How does a small protein hold on to a surface that offers exposed strand backbone, greasy side chains and a scattering of positive charges? Backbone needs hydrogen-bond partners, nonpolar groups need cover, and charges need water or an opposite charge. That is the problem posed by this site on TsaR, an HTH-type transcriptional regulator from Bacillaceae.

The target sequence: MKIDDYLLLLKLNEIGTIRGTAKAILISQPAVTQRLKWIEDHFDAIIFIRTQKKLQPTPAGELILAHAQEVIKREQTLEANLSQSRNQIQGTLSIACSSLVSQRFLPAILGGFTAEYPKVTIDLVTGISEDIKQNHRDYHVCVIRGRS

The starting design, a 92-residue minibinder: DPEVEVTEQNGARIIRTVSPDAVEYLVQVGDDFEILLNFPKSLYVEWSVTIDIEALGDGIRRITIRIRQTNLVTGESVVFELVFEVEVDDDQ

Modelled complex:
């Protein structure tokens, strides 16, 4: 079983049709059906049954879908941890601030280093407060001053 | 399930949110000054944060944020210190 196989199962459950799933992931309907059959052969279980309106999971399908969600979550957690490690050089701090804040507080923003580490990097961006606040998880520190 | 802690220091509000993926802070000072902190959890880097707010008189607040970044592979750490002095008066 590959990650893409679990993603296919979750997409089938979300969309509820072979046709809709094929369109969403940009492959043919026969390709979706063949991949589902291979997954069902792997587990020796029927995962979905057709109803008049949509695919529905069987009891075995519900167990397999719960497992698929756990696998995808664990994979996403690993990728985030690895990306964080590769993207964080020791001594780097990312800061976003509104334009008014950068004008007034730039020396304070740039001056906060310790003598304990000889190489320290501050990645500073400026922008409008609304954009910074909407994307605040892209930075370690956001400093905002503005009405409302 | 995220854990939320709210504290107040010298007229500023500090909201700390701990989730499986990150530790986040919202520091609100006066009506219009905010600091948002976001430290994703990692197997390779640990973050430690202290936030201190002092009232200096004349409506001025000094916000000191100390951020310790520790490399969990080497054990080495770096400290960043950010200091802001903010007026929290009626002239806004």
């Amino acid at each position: 079983m590959k990650i893409d196989d679990y993603l296919l199962l979750l997409k089938l459950n979300e969309i509820g049709t072979i046709r809709g799933t094929a369109k969403a992931i940009l492959i043919s309907q026969p390709a979706v059906t063949q991949r589902l059959k291979w997954i069902e052969d792997h587990f020796d279980a029927i995962i979905f049954i057709r109803t008049q309106k949509k695919l529905q999971p069987t009891p075995a399908g519900e167990l397999i879908l719960a497992h698929a969600q756990e696998v995808i979550k664990r994979e996403q957690t690993l990728e985030a941890n690895l990306s964080q490690s590769r993207n964080q050089i020791q001594g780097t701090l990312s800061i976003a601030c509104s334009s008014l804040v950068s004008q007034r507080f730039l020396p304070a923003i740039l001056g906060g280093f310790t003598a304990e580490y000889p190489k320290v990097t501050i990645d500073l961006v400026t922008g409008i407060s609304e954009d910074i606040k909407q994307n605040h998880r892209d930075y370690h520190v956001c400093v905002i001053r503005g009405r409302s | 399930d995220p854990e939320v802690e709210v504290t107040e220091q010298n007229g500023a509000r500090i909201i700390r949110t701990v989730s499986p993926d990150a530790v986040e802070y919202l520091v609100q000072v006066g009506d219009d000054f905010e600091i948002l902190l976001n430290f994703p959890k990692s197997l390779y880097v640990e973050w430690s944060v202290t936030i201190d707010i002092e009232a200096l008189g004349d409506g001025i607040r000094r916000i000191t944020i100390r951020i310790r970044q520790t490399n969990l592979v080497t054990g080495e750490s770096v400290v960043f210190e950010l200091v802001f002095e903010v007026e929290v008066d009626d002239d806004q």

Every structure and outcome here is computed rather than measured, with each mutation's effect inferred from a model of the complex.

At the start, binder strand 4 pairs with the target backbone at His140, Cys142 and Ile144. On binder strand 7, Phe80, Leu82 and Phe84 cover a nonpolar patch that includes target Leu93, Phe105, Ile109 and Phe113. All mutations are in the binder, and each candidate is compared with the parent sequence, the best design up to that point.

## Candidate 1: strand 4 and a loop

The Glu34Leu and Lys41His changes are predicted to help binding. Position 34, on strand 4, gives up a salt bridge to target Lys133, keeps its backbone pairing with Ile144, and now rests against Ile144 and Ser148. Binder Leu26 also reaches target Ser148, and binder Gln28 gains hydrogen bonds to the backbone of Gly146 and Ser148.

Loop position 41 has no lasting contact either way, so the likelier explanation is that leucine helps seat the target's tail. Both mutations enter the parent sequence.

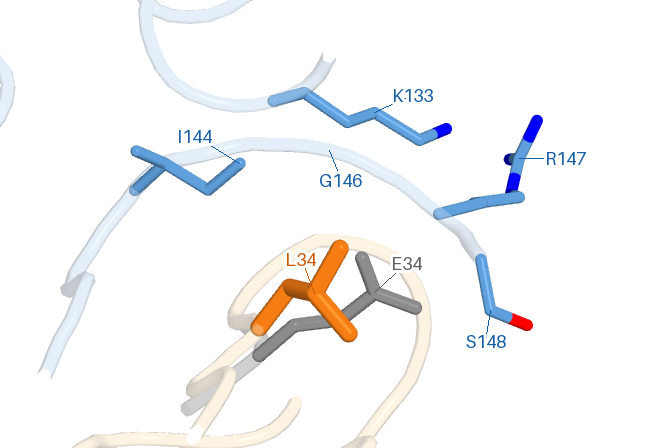
Glu34Leu near target Lys133, Ile144 and Ser148, with the old side chain gray, the new one orange and the target's residues blue. In every panel, a dashed line is a polar contact in that particular model; only those that persist from model to model count as bonds in the text.

## Candidate 2: two charged side chains

Following Asp31Glu and Leu36Lys, the complex shows impaired predicted binding. Loop residue 31 loses its backbone hydrogen bond to target Arg147, and binder Asp32 loses one to Gly146. On strand 4, Lys36 keeps leucine's contacts with target His136 and Cys142 but brings a positive charge near Lys133. Either the disturbed loop or that charge could be responsible, and the parent stays.

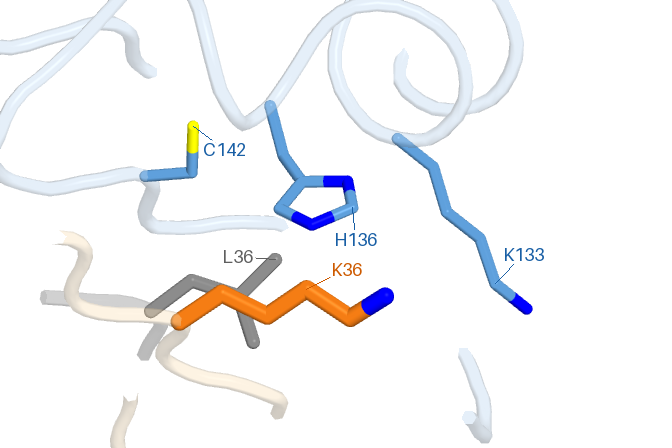
Leu36Lys beside target Lys133, His136 and Cys142.

## Candidate 3: neighbors on strand 4

I'd call Phe33Val with Leu34Glu a predicted loser for binding. Phe33 lies against target Val101, Phe105 and Val143, whereas valine only grazes Ile144 and Gly146. Glu34 restores the salt bridge to target Lys133, but binder Leu26 and Gln28 let go of the tail. The salt bridge seems not to cover those losses, and neither mutation is kept.

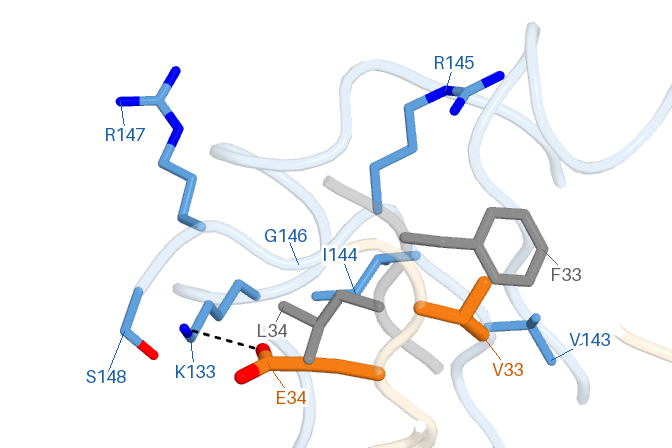
Leu34Glu and Phe33Val with target Lys133 and the stretch from Val143 to Ser148.

## Candidate 4: three polar substitutions

The Leu37Arg, Leu43Gln and Asn71Tyr variant's predicted grip is far looser than before. The model finds no reliable placement for it, so its contacts cannot be read. In the parent, Leu37 on strand 4 meets target Val141, while loop residue Leu43 and strand 6 residue Asn71 do little at the interface. Putting a charge against that valine is my main suspect, though nothing isolates it. The parent stays.

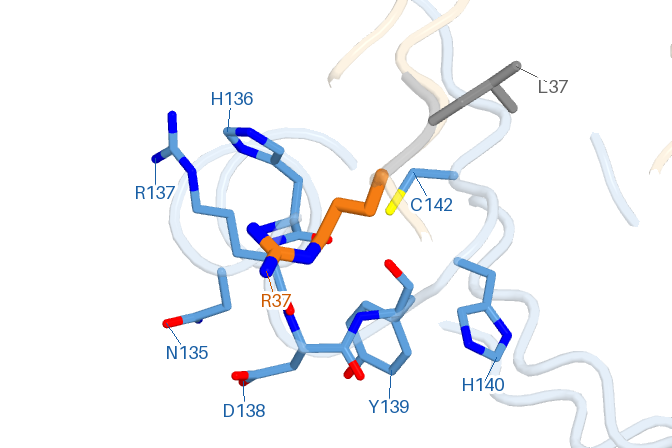
Leu37Arg, laid onto the parent's pose, near target His136, His140 and Cys142.

## Candidate 5: charge reversals

The Glu24Arg and Glu87Arg changes are neutral for predicted binding. On strand 3, position 24 trades a salt bridge with target Arg137 for contact between like charges. Position 87, on strand 7, has no lasting partner before or after. Binder Asn38 gains a hydrogen bond to the backbone of target Tyr139, which may compensate, or the salt bridge may simply be worth little. Neither mutation carries forward.

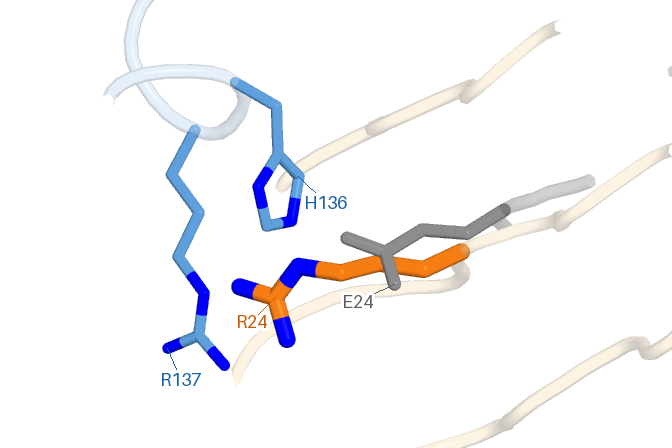
Glu24Arg beside target His136 and Arg137.

## Candidate 6: moving amides around

Following Leu34Gln, Asn38Val and Asn71Leu, the modelled complex shows impaired binding. Gln34 adds a hydrogen bond to the backbone of target Gly146, and Leu71 makes firmer contact with Gln90. However, Val38 on strand 4 cannot make asparagine's hydrogen bond to the Arg137 backbone, and binder Leu26 and Gln28 again release the tail. As with glutamate, a polar residue at 34 may support that arrangement poorly. The parent is unchanged.

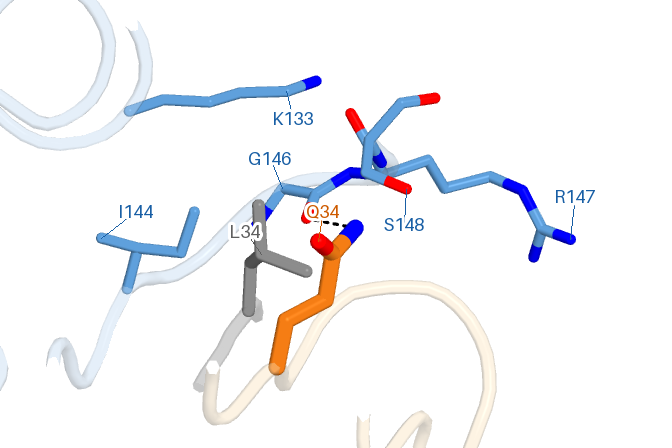
Leu34Gln among target Lys133, Ile144, Gly146 and Ser148.

## Candidate 7: one ring in, one ring out

I'd call Asn38Phe with Phe84Met neutral for predicted binding. Phe38 loses the side-chain hydrogen bond to target Arg137 but still leans on that residue and pairs with the His140 backbone. Met84 keeps target Phe105 and Val143 while losing Ile109. Both positions appear to have some latitude, with flexible, nonpolar methionine a passable stand-in for a ring. The parent stays.

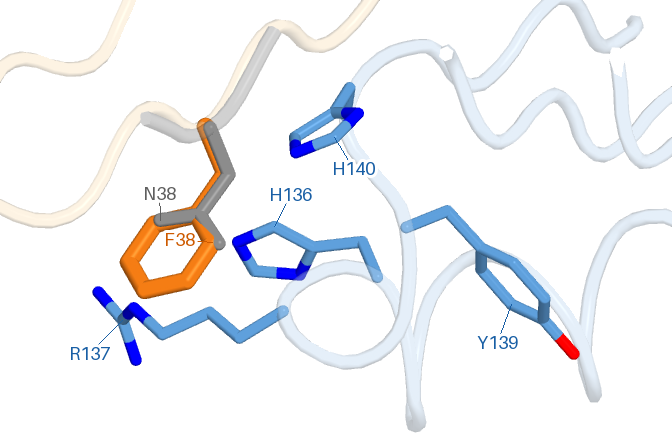
Asn38Phe near target His136, Arg137, Tyr139 and His140.

## Candidate 8: two loop positions

The Asp31Ser and Tyr44His variant's computed grip is no tighter or looser than before. Ser31 loses the backbone hydrogen bond to target Arg147. His44 contacts target Asn81 and hydrogen-bonds to its backbone, where tyrosine only brushed Leu82 and Ile89. The gain and loss may cancel, or both may be minor. Neither mutation is adopted.

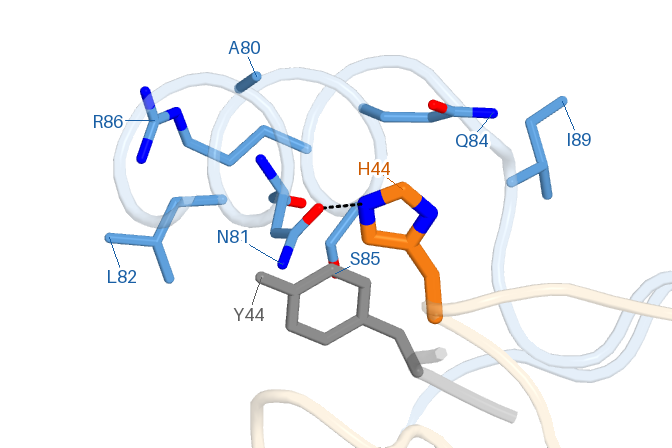
Tyr44His near target Asn81, Leu82, Ser85 and Ile89.

## Candidate 9: a loop and two strands

The Asp31Pro, Phe33Ile and Ile67Val changes are predicted to help binding. Pro31 retains the backbone hydrogen bond to target Arg147 and may stiffen its loop. Ile33 leaves phenylalanine's nonpolar partners to lie along target Arg145, and Val67 on strand 6 withdraws from Leu93.

The binder shifts, bringing its Phe39 against target Leu93 and Val141 and its Leu34 against Lys133, while some hydrogen bonds to target Gly91 and Gly146 disappear. Better overall seating could explain the gain, but no single mutation can take the credit. All three join the parent sequence.

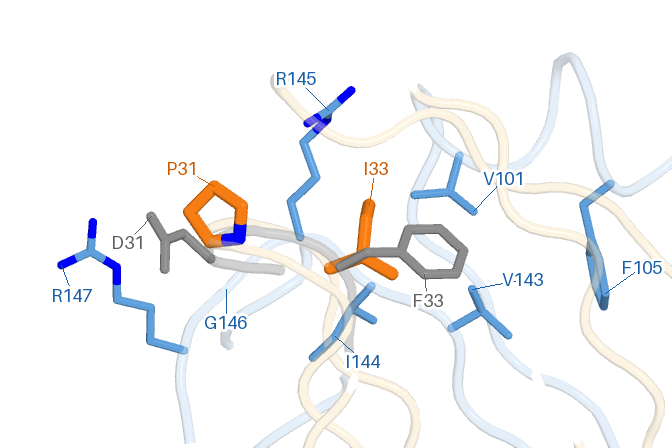
Phe33Ile and Asp31Pro with target Val101, Phe105, Arg145 and Arg147.

## Candidate 10: branched side chains

Following Leu34Ile, Leu82Val and Glu85Val, predicted binding is severely impaired. Ile34 keeps target Ile144 but exchanges Lys133 and Ser148 for Gly146 and Arg147. On strand 7, the shorter Val82 leaves target Phe105, Ile109 and Phe113 for Ile95 and Pro107, and Val85 gives up a salt bridge to Arg104.

The binder moves, and its Phe39 loses target Leu93 and Val141. Poorer coverage of the nonpolar patch is a plausible cause. The parent stays.

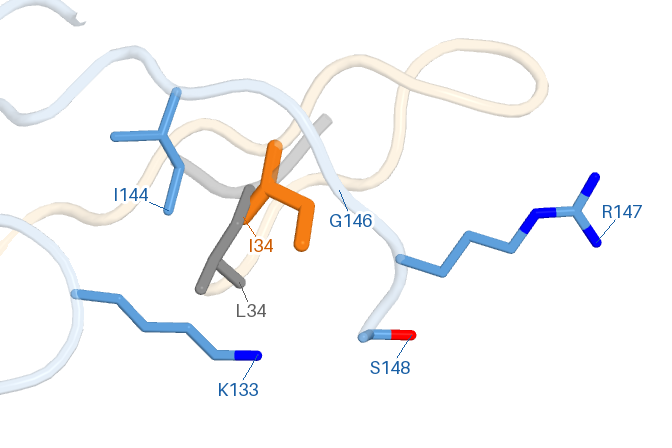
Leu34Ile between target Lys133 and residues Ile144, Gly146, Arg147 and Ser148.

## Candidate 11: strands 3 and 4

I'd call Val29Ile, Ile33Val and Leu36Gly a heavy loser for predicted binding. Position 29 has no lasting target contact in either form, and Val33 loses target Arg145. Gly36 still pairs with the Cys142 backbone but has no side chain to offer Lys133 and His136. Binder Gln28 also loses its tail hydrogen bonds. Glycine favors strands poorly, so it may cost stability as well as packing. None of these is kept.

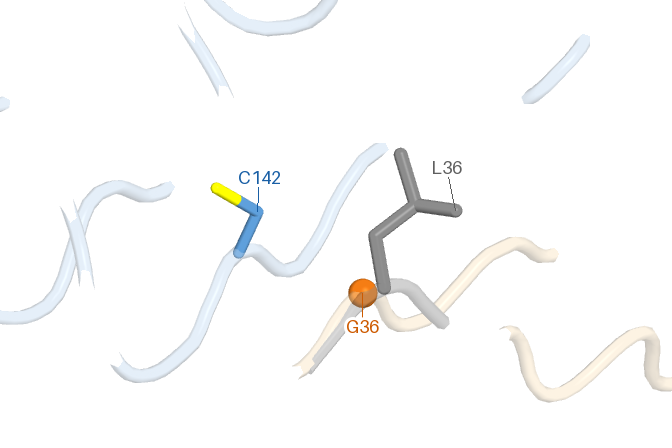
Leu36Gly opposite target Cys142, with the parent laid onto the new pose.

## Candidate 12: aromatics by the tail

The Gln28Tyr and Asp32Trp variant's modelled grip is much looser than before. Tyr28 on strand 3 touches target Ser148 but lacks glutamine's hydrogen bonds to the tail backbone. Trp32, in the loop, replaces a salt bridge to target Arg145 with simple contact, and the binder shifts. Bulk seems a poor substitute for these polar interactions, so the parent stands.

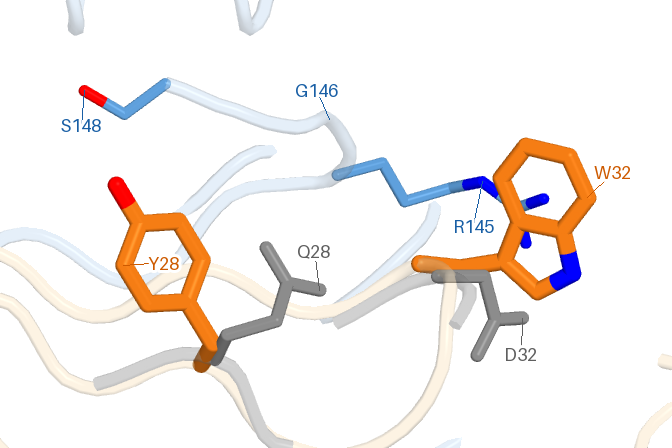
Asp32Trp and Gln28Tyr near target Arg145, Gly146 and Ser148, with the parent laid onto the new pose.

## Candidate 13: size on strand 7

The Phe80Leu and Leu82Val changes are predicted to hurt binding badly. Leu80 keeps target Leu93 and Phe113 but no longer reaches Tyr117 and Val120. Val82 loses leucine's hold on target Phe105, Ile109 and Phe113, and binder Glu81 loses a backbone hydrogen bond to Tyr117. Both replacements are still nonpolar, which suggests that this patch needs reach as well as greasiness. The parent stays.

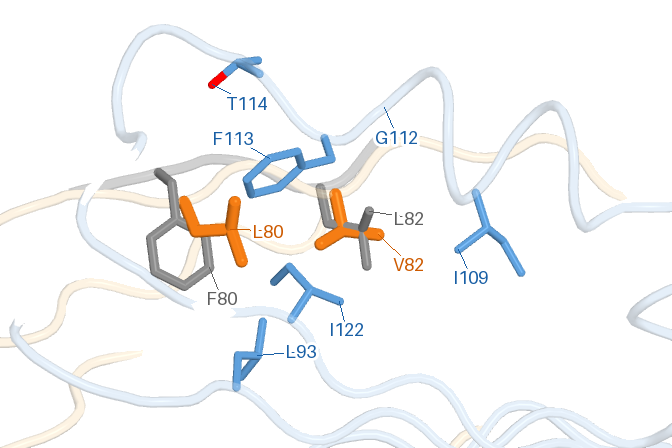
Phe80Leu and Leu82Val near target Leu93, Ile109 and Phe113, with the parent laid onto the new pose.

## Candidate 14: the strand 4 leucines

Following Leu34Phe and Leu36Val, the computed complex shows greatly impaired binding. Backbone pairing survives, and Phe34 spreads across the target's tail from Gly146 to Ser148. But both positions lose target Lys133, and binder Leu26 and Gln28 lose their tail contacts. The ring may displace those neighbors, or valine may be too short. Both leucines remain.

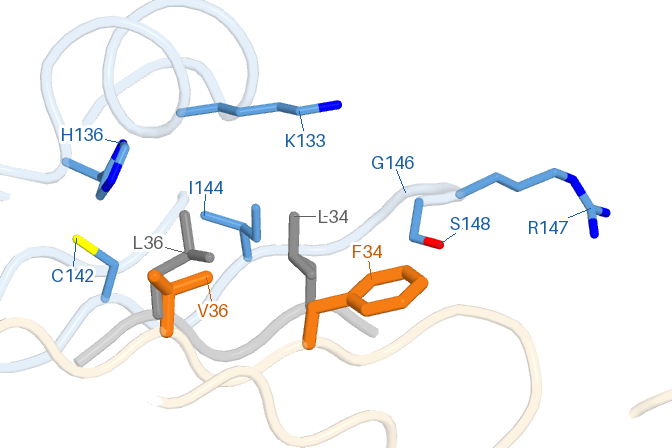
Leu34Phe and Leu36Val with target Lys133, His136, Ile144 and Ser148.

## Candidate 15: two hydroxyls

I'd call Asp32Ser with Phe84Tyr a loser in the binding prediction. Ser32 keeps the backbone pairing with target Gly146 but loses the Arg145 salt bridge. Tyr84 adds contacts with target Val101 and Arg104, yet the binder shifts, pulling its Phe39 off Leu93 and Val141 and its Phe80 off Phe113. The local gains apparently fall short of these losses, and the parent stays.

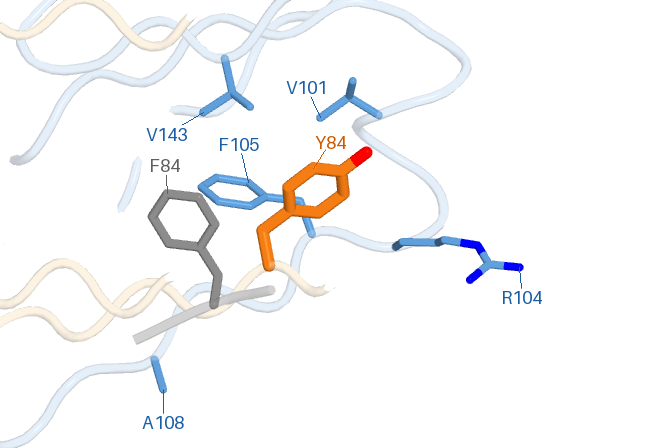
Phe84Tyr among target Val101, Arg104, Phe105 and Val143.

## Candidate 16: strands 6 and 7

The Gln69Thr and Glu81Phe variant's expected grip is looser than before. Thr69 loses what was only a glancing contact with target Gln88 and Gly91. Phe81 lacks the backbone hydrogen bond to target Tyr117 and merely skims Gly112 and Phe113. The binder moves, separating its Phe39 from target Leu93 and Val141 and its Phe80 from Tyr117, which may explain the decline. Neither mutation is retained.

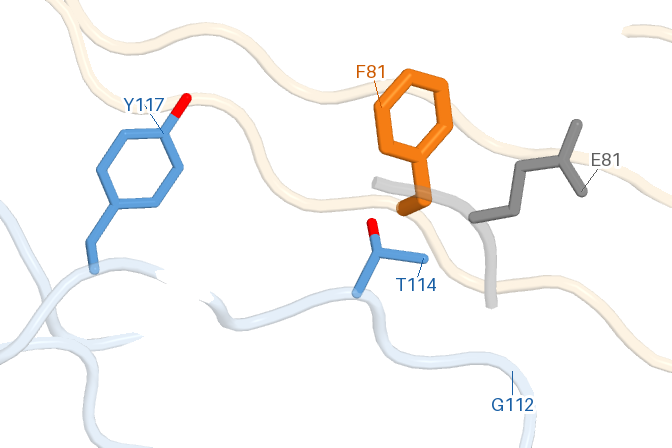
Glu81Phe near target Gly112, Thr114 and Tyr117.

## Candidate 17: small polar side chains

The Gln28Ser and Phe39Thr changes hurt predicted binding. Serine appears too short for glutamine's hydrogen bonds to target Gly146 and Ser148. On strand 4, Thr39 loses the ring's contacts with target Leu93, His140 and Val141, and binder Leu37 also leaves Val141. Two separate parts of the interface suffer, so the blame cannot be divided. The parent stays.

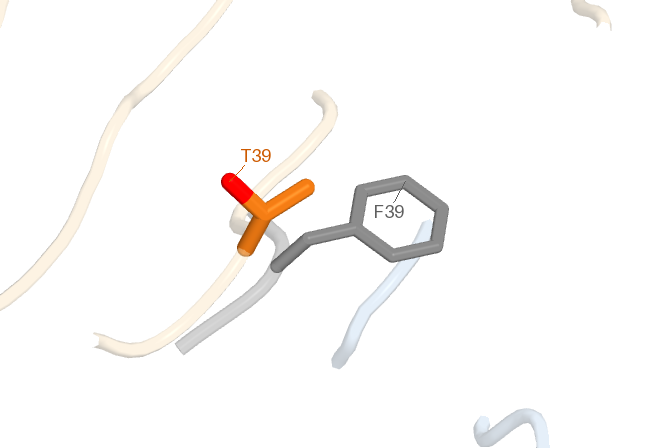
Phe39Thr, with the parent laid onto the new pose and no target residue close enough to draw.

## Candidate 18: both ends of strand 4

Following Leu34Ile and Pro40Ser, the complex shows essentially unchanged predicted binding. Ile34 loses target Lys133 but touches Ile144 and the tail, and binder Gln28 gains a hydrogen bond to Ser148. Ser40 loses only a faint contact with target His140. Isoleucine thus looks acceptable at 34, which points to the strand 7 mutations as the likelier trouble in candidate 10. The parent is unchanged.

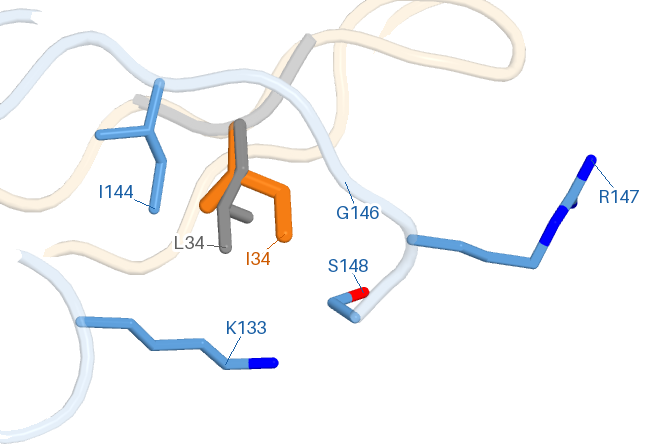
Leu34Ile alongside target Lys133, Ile144 and Gly146 through Ser148.

## Candidate 19: strands 4 and 7

I'd call Ile35Val with Glu85His a predicted loser for binding. Val35 sits more firmly against target Val143 than isoleucine does. His85, however, gives up the salt bridge to target Arg104 and only brushes that residue and Phe105. Histidine is mostly uncharged at neutral pH, so the lost charge pair is the more obvious explanation, though it is not tested alone. Neither mutation is kept.

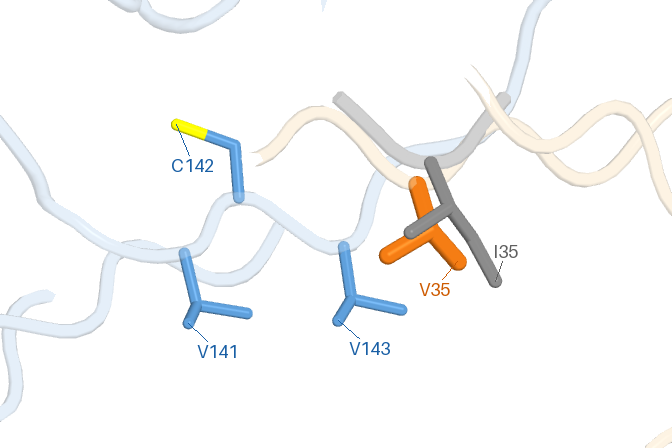
Ile35Val opposite target Val141, Cys142 and Val143.

## What this target wants

The best design is candidate 9, which carries Asp31Pro, Phe33Ile, Glu34Leu, Lys41His and Ile67Val. Its interface is confidently modelled, and it is predicted to bind far better than the starting design.

The final sequence: DPEVEVTEQNGARIIRTVSPDAVEYLVQVGPDILILLNFPHSLYVEWSVTIDIEALGDGIRRITIRVRQTNLVTGESVVFELVFEVEVDDDQ

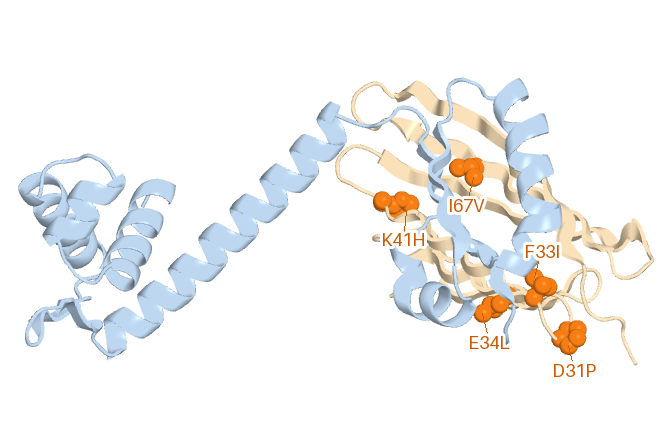
The whole final complex, with the target pale blue, the binder pale orange and the side chains that differ from the start as orange spheres.

The predictions favor a binder strand paired with target His140, Cys142 and Ile144, carrying leucine or isoleucine at 34, leucine at 36 and 37, and phenylalanine at 39. Over the target's nonpolar patch, they favor the reach of binder Phe80 and Leu82, with phenylalanine or perhaps methionine at 84.

The favored polar contacts are specific: binder Gln28 to the backbone of the target's tail, binder Asp32 to target Arg145, and binder Glu85 to target Arg104. Binder positions 24, 38, 44 and 87 look more forgiving.

Because the mutations come in groups, each preference is an inference. Taken together, the predictions argue against shrinking the side chains at 39, 80 and 82, putting positive charges at 36 or 37, and adding bulk or polar groups that cost Gln28 its hold on the tail.